User: The target is a nuclear transport factor 2 family protein from Actinomycetes.
Target sequence: MEIASQEVIRVASDWIMAGHARNGPLLASLSEELDPLSVFTFASASNSNLTLQELLGHLTDVIPCPVTESKPSGFQEGDLAWVVDNPNVDIPAAGKTSIRITVVLHRSGGEWRVVHGHLSEGVDHAEANLA
Starting binder: MTDEELVALAEKLADIKTADEVFEAFKIFYGLRGNPEAERLFLRSIPRRGRGVIHRQLKNLSPEQLEEIKADPEMEESFRIFKTFFDYVS

In silico complex, binder last:
């Protein structure tokens, strides 16, 4: 188990930025899809379990949200890695919101690509649990 | 509309249930276009319980409701903004 390489961090960061810029072609190029069985999954606050094609379609239904304060970090073991980030997104009309992102990457053919992304808004557990 | 009236409208969405109610909530939001402070206040005042239902029901809008949105480019843009909010904070 070792700290994620600069290449892993770059791929994860580029994937996060592409998704929030709604850049489908770039997101797809950084994502792993294996036929006949897609291994790619994406989940968000709705607990969706989207395939890559479903995620790419979703990007056309939403507008770009600028990302700030991105500081991705993670770990790797062999051909698997995971990267976490806690950036802000500037949601149109609503303003900034802090999000939590986890990205899982796999190396195949010398290339790191994303196989799983999970994103959610942070909730103050102390207030939510004590009410 | 006053801020207090707008917050009251948003707070009623805690009990939202159906796609038809979601379409009505969207039309309230669309009516706020051009007023960024009102848009933010409305969205941020929606209780989290209602946000989850809105997010799930957005895919269940009727063909007629979707055609109404698509017929007006300004309404279609506002709809994409509305959906984007619930993609993150539901």
């Amino acid at each position: 188990m070792e700290i994620a390489s600069q290449e892993v961090i770059r791929v994860a960061s580029d994937w996060i930025m592409a998704g929030h810029a709604r850049n489908g072609p770039l997101l797809a190029s950084l994502s792993e899809e294996l036929d006949p069985l897609s291994v790619f999954t994406f989940a968000s606050a709705s607990n969706s379990n989207l395939t890559l094609q479903e995620l790419l379609g979703h990007l056309t239904d939403v507008i770009p949200c600028p990302v700030t304060e991105s500081k991705p970090s993670g770990f790797q073991e062999g051909d698997l890695a995971w990267v976490v980030d806690n950036p802000n997104v500037d949601i149109p009309a609503a303003g900034k919101t802090s999000i939590r992102i986890t990205v899982v990457l796999h190396r195949s053919g010398g290339e790191w690509r994303v196989v799983h992304g999970h994103l959610s808004e942070g909730v103050d557990h102390a207030e939510a649990n004590l009410a | 509309m006053t801020d207090e009236e707008l917050v009251a409208l948003a707070e009623k969405l805690a009990d939202i249930k159906t796609a038809d109610e979601v379409f009505e909530a969207f039309k309230i939001f669309y009516g706020l276009r051009g007023n960024p402070e009102a848009e933010r206040l409305f969205l941020r005042s929606i209780p989290r319980r209602g946000r989850g239902v809105i997010h799930r029901q957005l895919k269940n809008l009727s063909p007629e409701q979707l055609e109404e949105i698509k017929a007006d480019p300004e309404m279609e843009e506002s709809f994409r903004i509305f959906k984007t909010f619930f993609d993150y904070v539901s």
Every structure and outcome discussed here is computed by a prediction model, not measured, and real binding may differ.
The first step makes four swaps on the binder: E39I, R40F, R44K and R48Q. Glu39 packs against the target's Ala93 and Arg40 against its Ala94. Arg44 H-bonds to the backbone of Ala94 and Lys96 and to Thr97, and Arg48 forms a salt bridge with Glu121. I'd welcome your opinion on whether this set pushes the affinity of the binder up or down.

Model: Down, the model predicts, so the start remains the running best. Ile39 now packs on Ala94, but Phe40 only grazes that strand, and Lys44 and Gln48 hold nothing lasting. The likely cost is the lost polar and charged contacts, though the four swaps can't be separated.

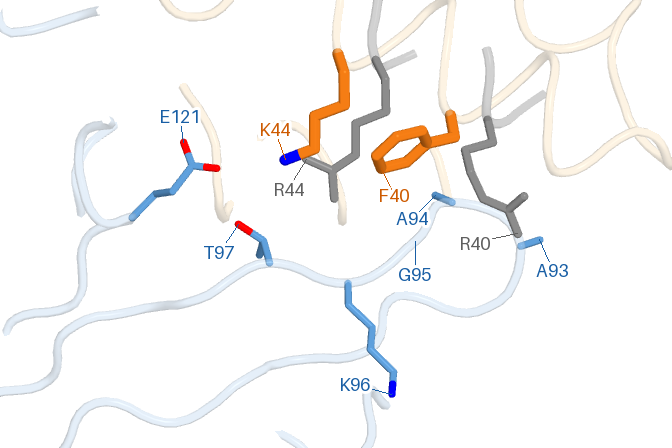
Close-up of swaps R44K and R40F, with the old side chains gray, the new ones orange and target residues including Ala94, Lys96, Thr97 and Glu121 blue. Each close-up shows one of several predicted models, with close polar atoms joined by dashes; the text follows the consensus of the predictions, so the two can differ.

User: Next come R40V, R80Q, F85M and D87S, again on the start. Arg40 packs on Ala94. Arg80 H-bonds to the backbone of Val62 and packs on Ile63, Phe85 packs on Ile91 and Ala94, and Asp87 H-bonds to His58. Does this set improve binding, or is it a liability?

Model: It's a serious liability by prediction, and the start stays. Val40 and Met85 keep their predecessors' contacts, while Gln80 and Ser87 touch the target only lightly. The weakened hold of residue 80 on the Val62 loop may matter, but no single swap can be blamed.

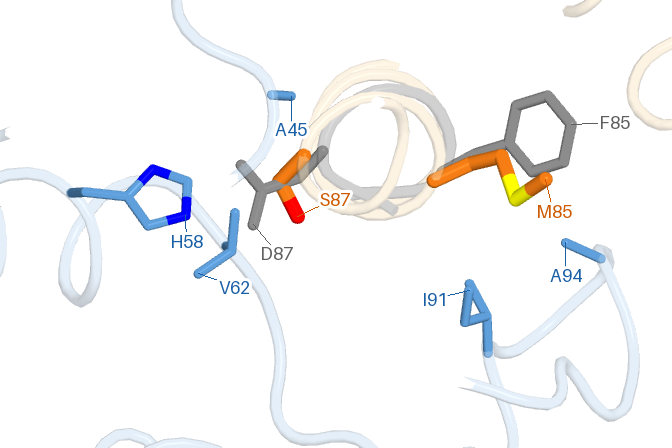
Close-up of swaps D87S and F85M beside the target's His58, Val62, Ile91 and Ala94.

User: Now R80N, T84Y and Y88R together. Besides Arg80, this changes Thr84, which packs on Val62 and Ile63 and H-bonds to the backbone of Ile63. It also changes Tyr88, which H-bonds to His20 and Arg22 and packs on His20, Cys65, Val89, Ile91 and Leu119. Tighter or looser binding?

Model: Much looser, as modelled, and the start is kept. The model can't place this variant reliably, so its new contacts can't be read. Bulk at 84 and charge at 88 are both plausible causes, but the set doesn't separate them.

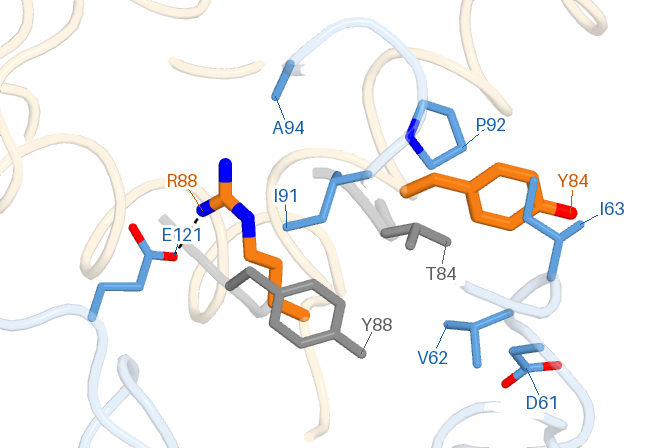
Close-up of swaps Y88R and T84Y near the target's Val62, Ile63, Ile91 and Glu121.

User: A single swap this time, V89A. Val89 sits in the binder's tail, packing on Thr97 and Glu121. What happens to binding if we go with it?

Model: Nothing much; predicted binding is roughly unchanged, and the start stays in place. Ala89 just grazes Glu121, and Arg44 loses its H-bond to Thr97. Elsewhere Arg51 gains a salt bridge with Glu121, which may offset the loss.

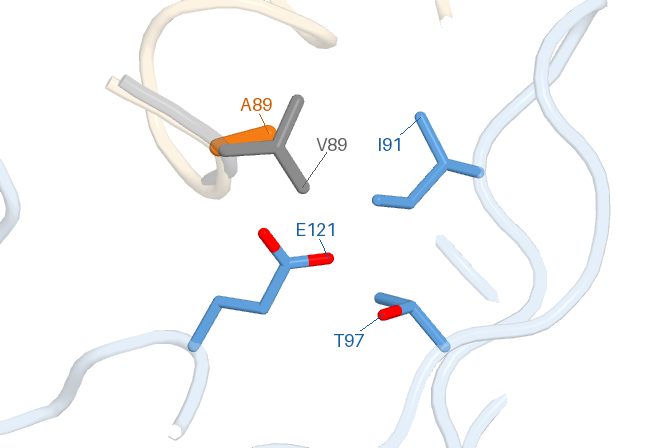
Close-up of swap V89A near the target's Ile91, Thr97 and Glu121.

User: Then D87S on its own. Asp87, on the last helix, H-bonds to His58 and packs against it. Could you give me your best estimate of whether the swap strengthens, weakens or preserves binding to the target?

Model: Strengthens, by this estimate, so the design with Ser87 becomes the running best. Ser87 makes only light contact with Ser44, His58 and Val62, and the H-bond is gone. The contacts don't explain the gain.

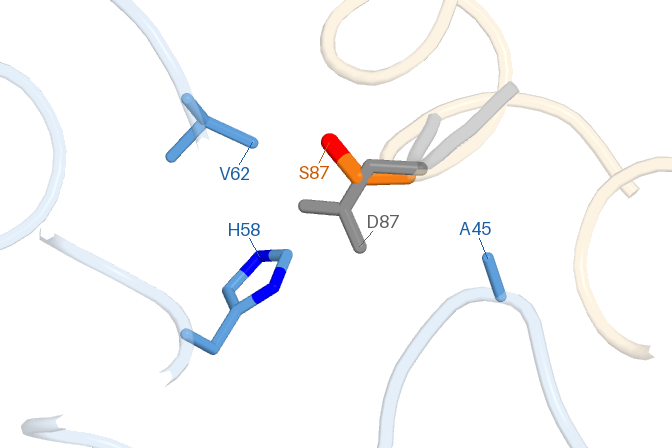
Close-up of swap D87S near the target's Ala45, His58 and Val62.

User: On that new design, H55K. His55 packs on Ser46. Describe how the variant binds the target compared with the running best.

Model: It is predicted to bind just as the reference does, so it isn't carried forward. Lys55 packs on Ser46 as His55 did, which fits a neutral result.

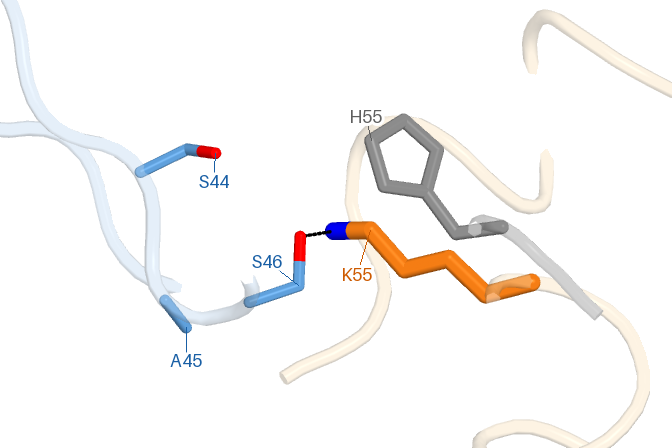
Close-up of swap H55K near the target's Ser44, Ala45 and Ser46.

User: The next step combines R40Y, H55M and R56Y. Arg40 packs on Ala94, His55 on Ser46, and Arg56 touches Ser46 lightly. I'd welcome your opinion on whether these push the affinity up or down.

Model: Down, and by a lot in the prediction; the Ser87 design stays. Tyr40 moves to Pro92 and Ala93, Met55 packs on Ala45 and Ser46, and Tyr56 finds no lasting partner. Arg44 also loses its hold on Ala94, perhaps because the larger Tyr40 disturbs that edge, though the swaps remain unseparated.

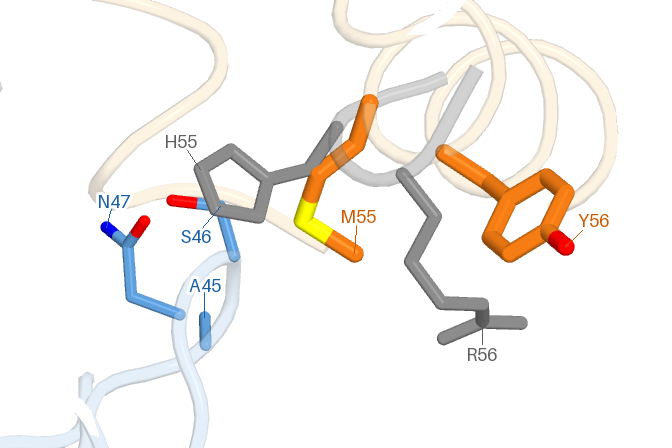
Close-up of swaps H55M and R56Y near the target's Ala45, Ser46 and Asn47.

User: What about F82R, K83A and S87K? Phe82 has no lasting target contact, Lys83 has a salt bridge with Asp61, and Ser87 sits lightly by Ser44, His58 and Val62. Does the set improve binding, or is it a liability?

Model: It's a large liability, as computed, and the running best holds. The pose is too uncertain to read new contacts. Ala83 can't form the salt bridge with Asp61, which may contribute, but the other two swaps could matter as much.

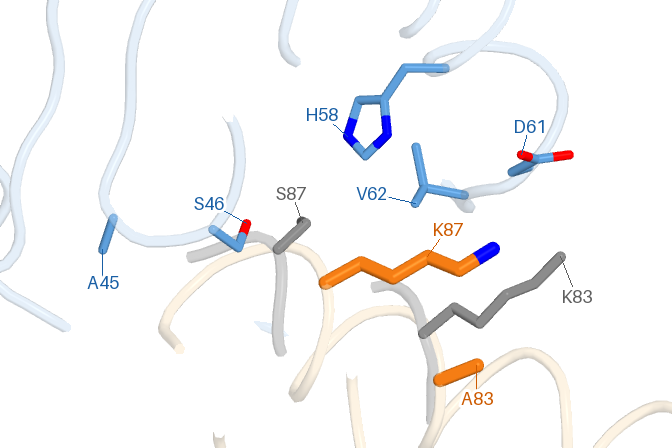
Close-up of swaps S87K and K83A near the target's His58, Asp61 and Val62.

User: Four swaps follow: R40K, M75L, R80K and V89A. Arg40 packs on Ala94, Met75 touches nothing lasting, Arg80 H-bonds to the backbone of Thr60 and Val62 and packs on Ile63, and Val89 packs on Glu121. Tighter or looser binding?

Model: Tighter, the model predicts, and all four swaps join the running best. Lys40 still packs on Ala94 and Lys80 on Ile63, though the latter's backbone H-bonds are gone. Leu43 also gains packing on Ala93. Both lysines keep the positive charge, which may help, but the credit belongs to the group.

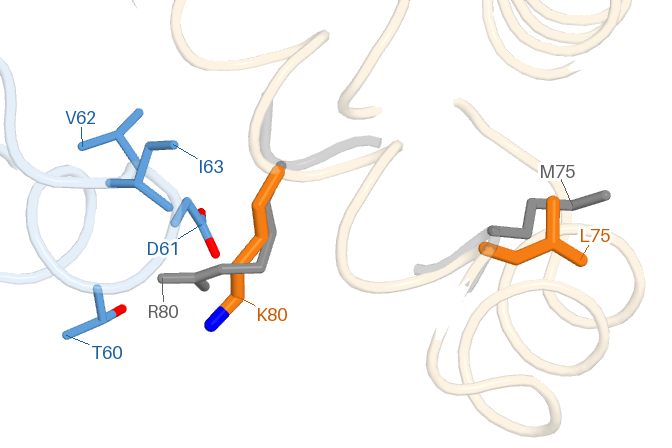
Close-up of swaps R80K and M75L near the target's Thr60, Asp61, Val62 and Ile63.

User: On top of those, L6K, L41K and H55K. Leu6 and Leu41 have no lasting target contact, and His55 only grazes Ser46. What happens to binding if we go with them?

Model: It improves in the prediction, and the three swaps are carried forward. Lys6 and Lys41 still touch nothing lasting, while Lys55 H-bonds to Ser44 and Ser46. A long, polar side chain suits those serines, but H55K alone was neutral earlier, so the gain can't be pinned on it.

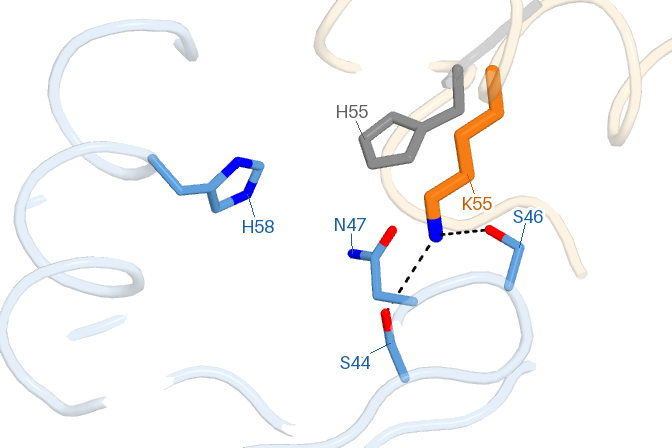
Close-up of swap H55K near the target's Ser44, Ser46, Asn47 and His58.

User: Next is T18N, in a binder loop where Thr18 has no lasting target contact. Could you give me your best estimate of whether it strengthens, weakens or preserves binding?

Model: Preserves it, by this estimate, and the running best is unchanged. Asn18 doesn't reach the target either, so a neutral result is unsurprising.

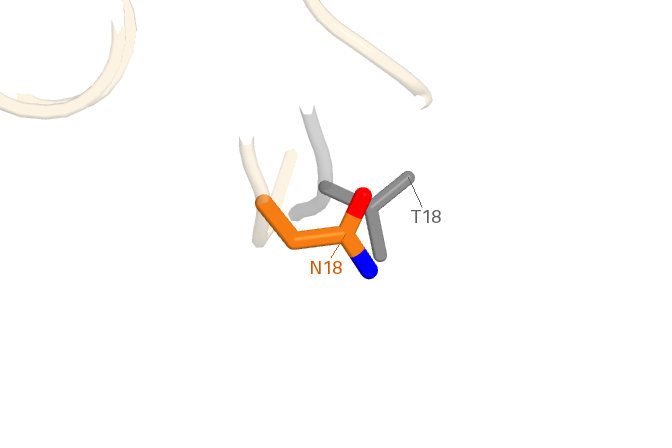
Close-up of swap T18N, with no target residue close enough to be drawn.

User: Then K40Q, L43A, R48V and I81L. Lys40 packs on Ala94, Leu43 on Ala93 and Ala94, and Ile81 on Pro92. Arg48 has salt bridges with Glu121 and Glu127 and packs on Val123. Describe how this variant binds the target compared with the running best.

Model: It is predicted to bind far more weakly than the reference, so it is dropped. Its pose is unreliable, leaving no new contacts to describe. Val48 can't pair with the two glutamates, a plausible part of the loss, but three other contact residues changed too.

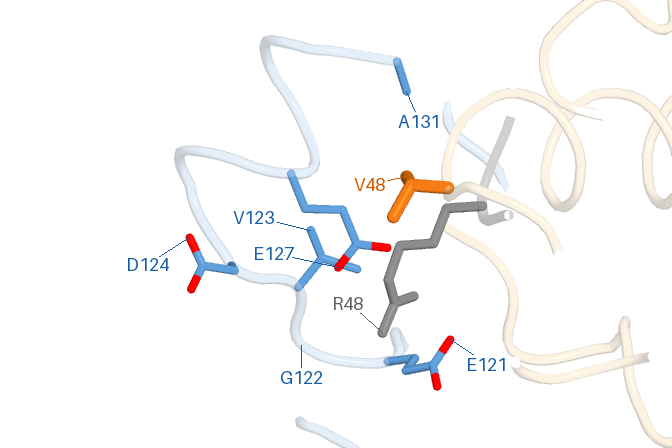
Close-up of swap R48V near the target's Glu121, Val123 and Glu127.

User: Now T84L alone. Thr84 packs on Val62 and Ile63 and H-bonds to the backbone of Ile63. I'd welcome your opinion on whether it pushes the affinity up or down.

Model: Down, and sharply, in the prediction; Thr84 stays. Leu84 actually packs on more of the target, reaching Cys65 and Pro92 as well, but it can't make the H-bond. That loss, or the extra bulk, is the likely reason.

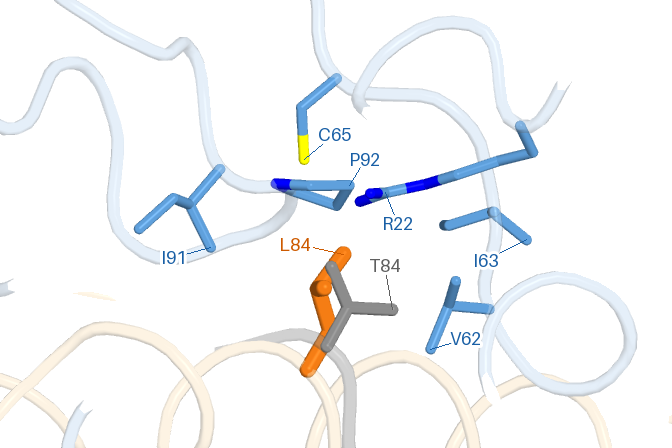
Close-up of swap T84L near the target's Val62, Ile63, Cys65 and Pro92.

User: And G50A? Gly50 is on a helix, without lasting target contact. Does the swap improve binding, or is it a liability?

Model: Neither; it's predicted to be neutral, and the running best stays. Ala50 has no lasting contact either, consistent with a position away from the interface.

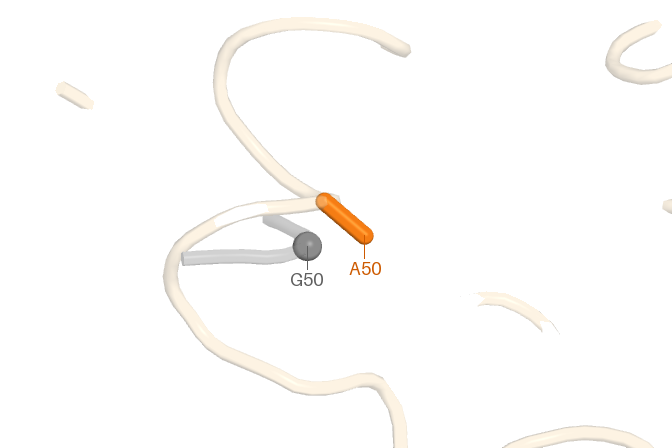
Close-up of swap G50A, with no target residue close enough to be drawn.

User: T18N returns with E39R and K83V. Thr18 touches nothing lasting, Glu39 grazes Ala93, and Lys83 has its salt bridge with Asp61. Tighter or looser binding?

Model: Neither, really, by prediction, so nothing is carried forward. Arg39 packs on Ala93, while Val83 only brushes Asp61 and Val62. The lost salt bridge may be offset by another change, but the set can't show that.

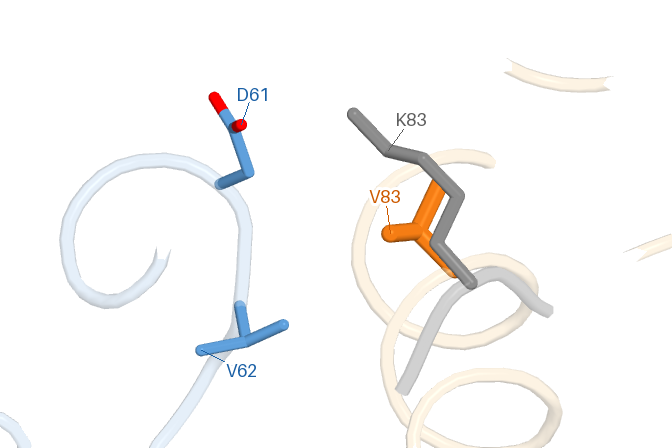
Close-up of swap K83V near the target's Asp61 and Val62.

User: Y88R now stands alone. Tyr88 H-bonds to His20 and Arg22 and packs on His20, Cys65, Val89, Ile91, Ile99 and Leu119. What happens to binding if we go with it?

Model: Binding gets weaker, the model predicts, and Tyr88 is kept. Arg88 packs on Ile91 and gains a salt bridge with Glu121, yet the binder's pose shifts. A charged side chain probably suits this largely hydrophobic pocket less well than an aromatic one.

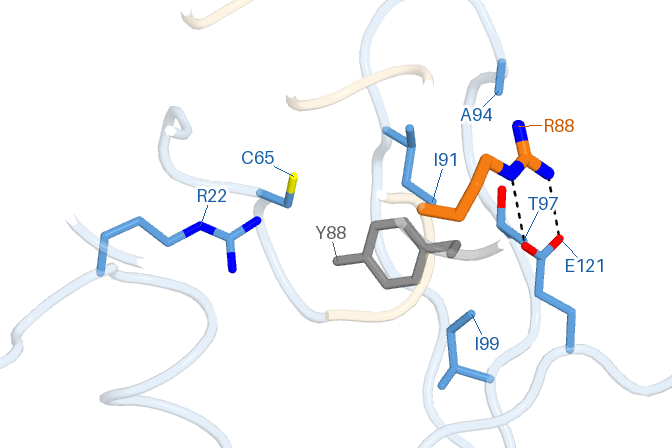
Close-up of swap Y88R near the target's Arg22, Cys65, Ile91 and Glu121.

User: Next, R44N. Arg44 H-bonds to the backbone of Ala94 and Lys96 and to Thr97. Could you give me your best estimate of whether it strengthens, weakens or preserves binding?

Model: Preserves it, by this estimate, and the running best stands. Asn44 keeps the H-bond to the backbone of Ala94 but loses the other two. The retained one may be enough.

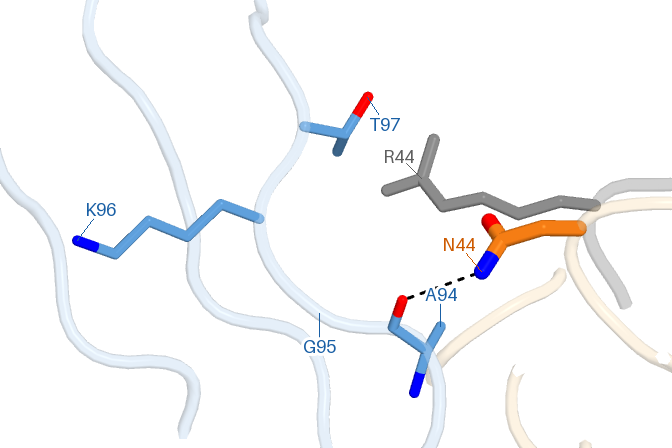
Close-up of swap R44N near the target's Ala94, Lys96 and Thr97.

User: Then E39L, K80T, F85W and S90Y. Glu39 grazes Ala93, Lys80 packs on Ile63, Phe85 packs on Ile91 and Ala94, and Ser90 lightly touches Ala45, Ser46, Glu121 and Val123. Describe how this variant binds the target compared with the running best.

Model: It is predicted to bind far more weakly than the reference, and it is rejected. With no dependable pose, the contacts can't explain why. Added aromatic bulk at 85 and 90 is one possible factor among four swaps.

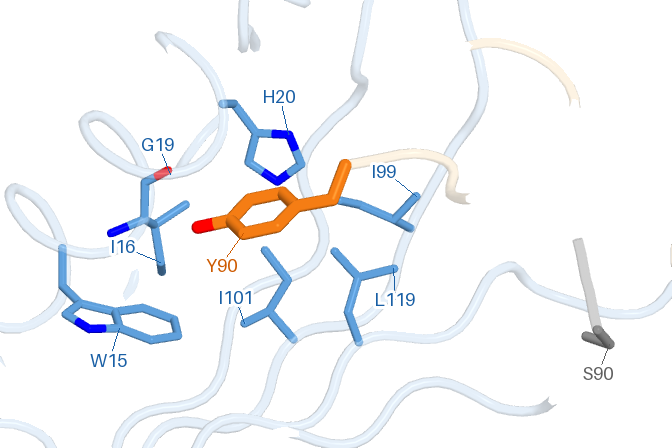
Close-up of swap S90Y, laid onto the earlier design's pose, near the target's His20, Ile99 and Leu119.

User: Which design finishes as the best?

Model: The one carrying D87S, then R40K, M75L, R80K and V89A, then L6K, L41K and H55K. It is predicted to bind far better than the start.
Final binder: MTDEEKVALAEKLADIKTADEVFEAFKIFYGLRGNPEAEKKFLRSIPRRGRGVIKRQLKNLSPEQLEEIKADPELEESFKIFKTFFSYAS

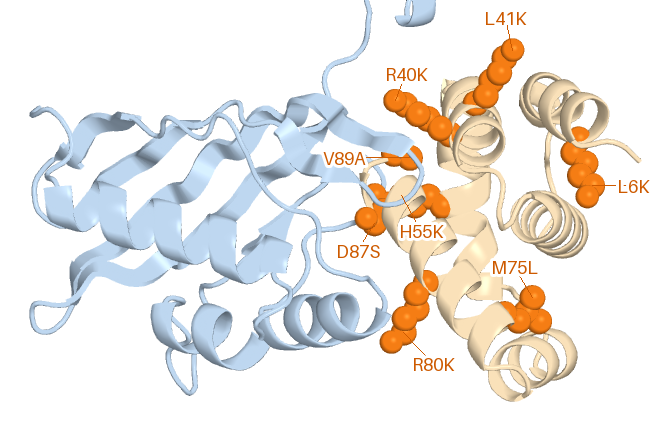
The whole final complex, with the target pale blue, the binder pale orange and the side chains that differ from the start shown as orange spheres.

User: So what does this target want from a binder?

Model: The predictions favor an aromatic, H-bonding Tyr88 in the pocket lined by His20, Cys65, Val89, Ile91, Ile99 and Leu119; Arg there is weaker even alone. They also favor a small, H-bonding Thr84 against Val62 and Ile63, since Leu alone costs a lot despite wider packing.

Other preferences are less certain because edits came together. Positive Arg48 suits Glu121 and Glu127, and both sets that removed it lost. Lys83 pairs with Asp61, but one set without that charge was neutral. Lys works at 40 and 80 in a winning group, while the sets putting uncharged residues there all lost. Keeping Phe85 against Ile91 and Ala94, Leu43 against Ala93 and Ala94, and Ile81 against Pro92 is the cautious choice.

Ser87 beats Asp87 for reasons the contacts don't reveal. Lys55 can H-bond to Ser44 and Ser46, though alone it was neutral. Position 44 tolerates Asn, and 18 and 50 offer little. Above all, avoid trading specific polar contacts for bulk, and avoid putting charge into the Tyr88 pocket.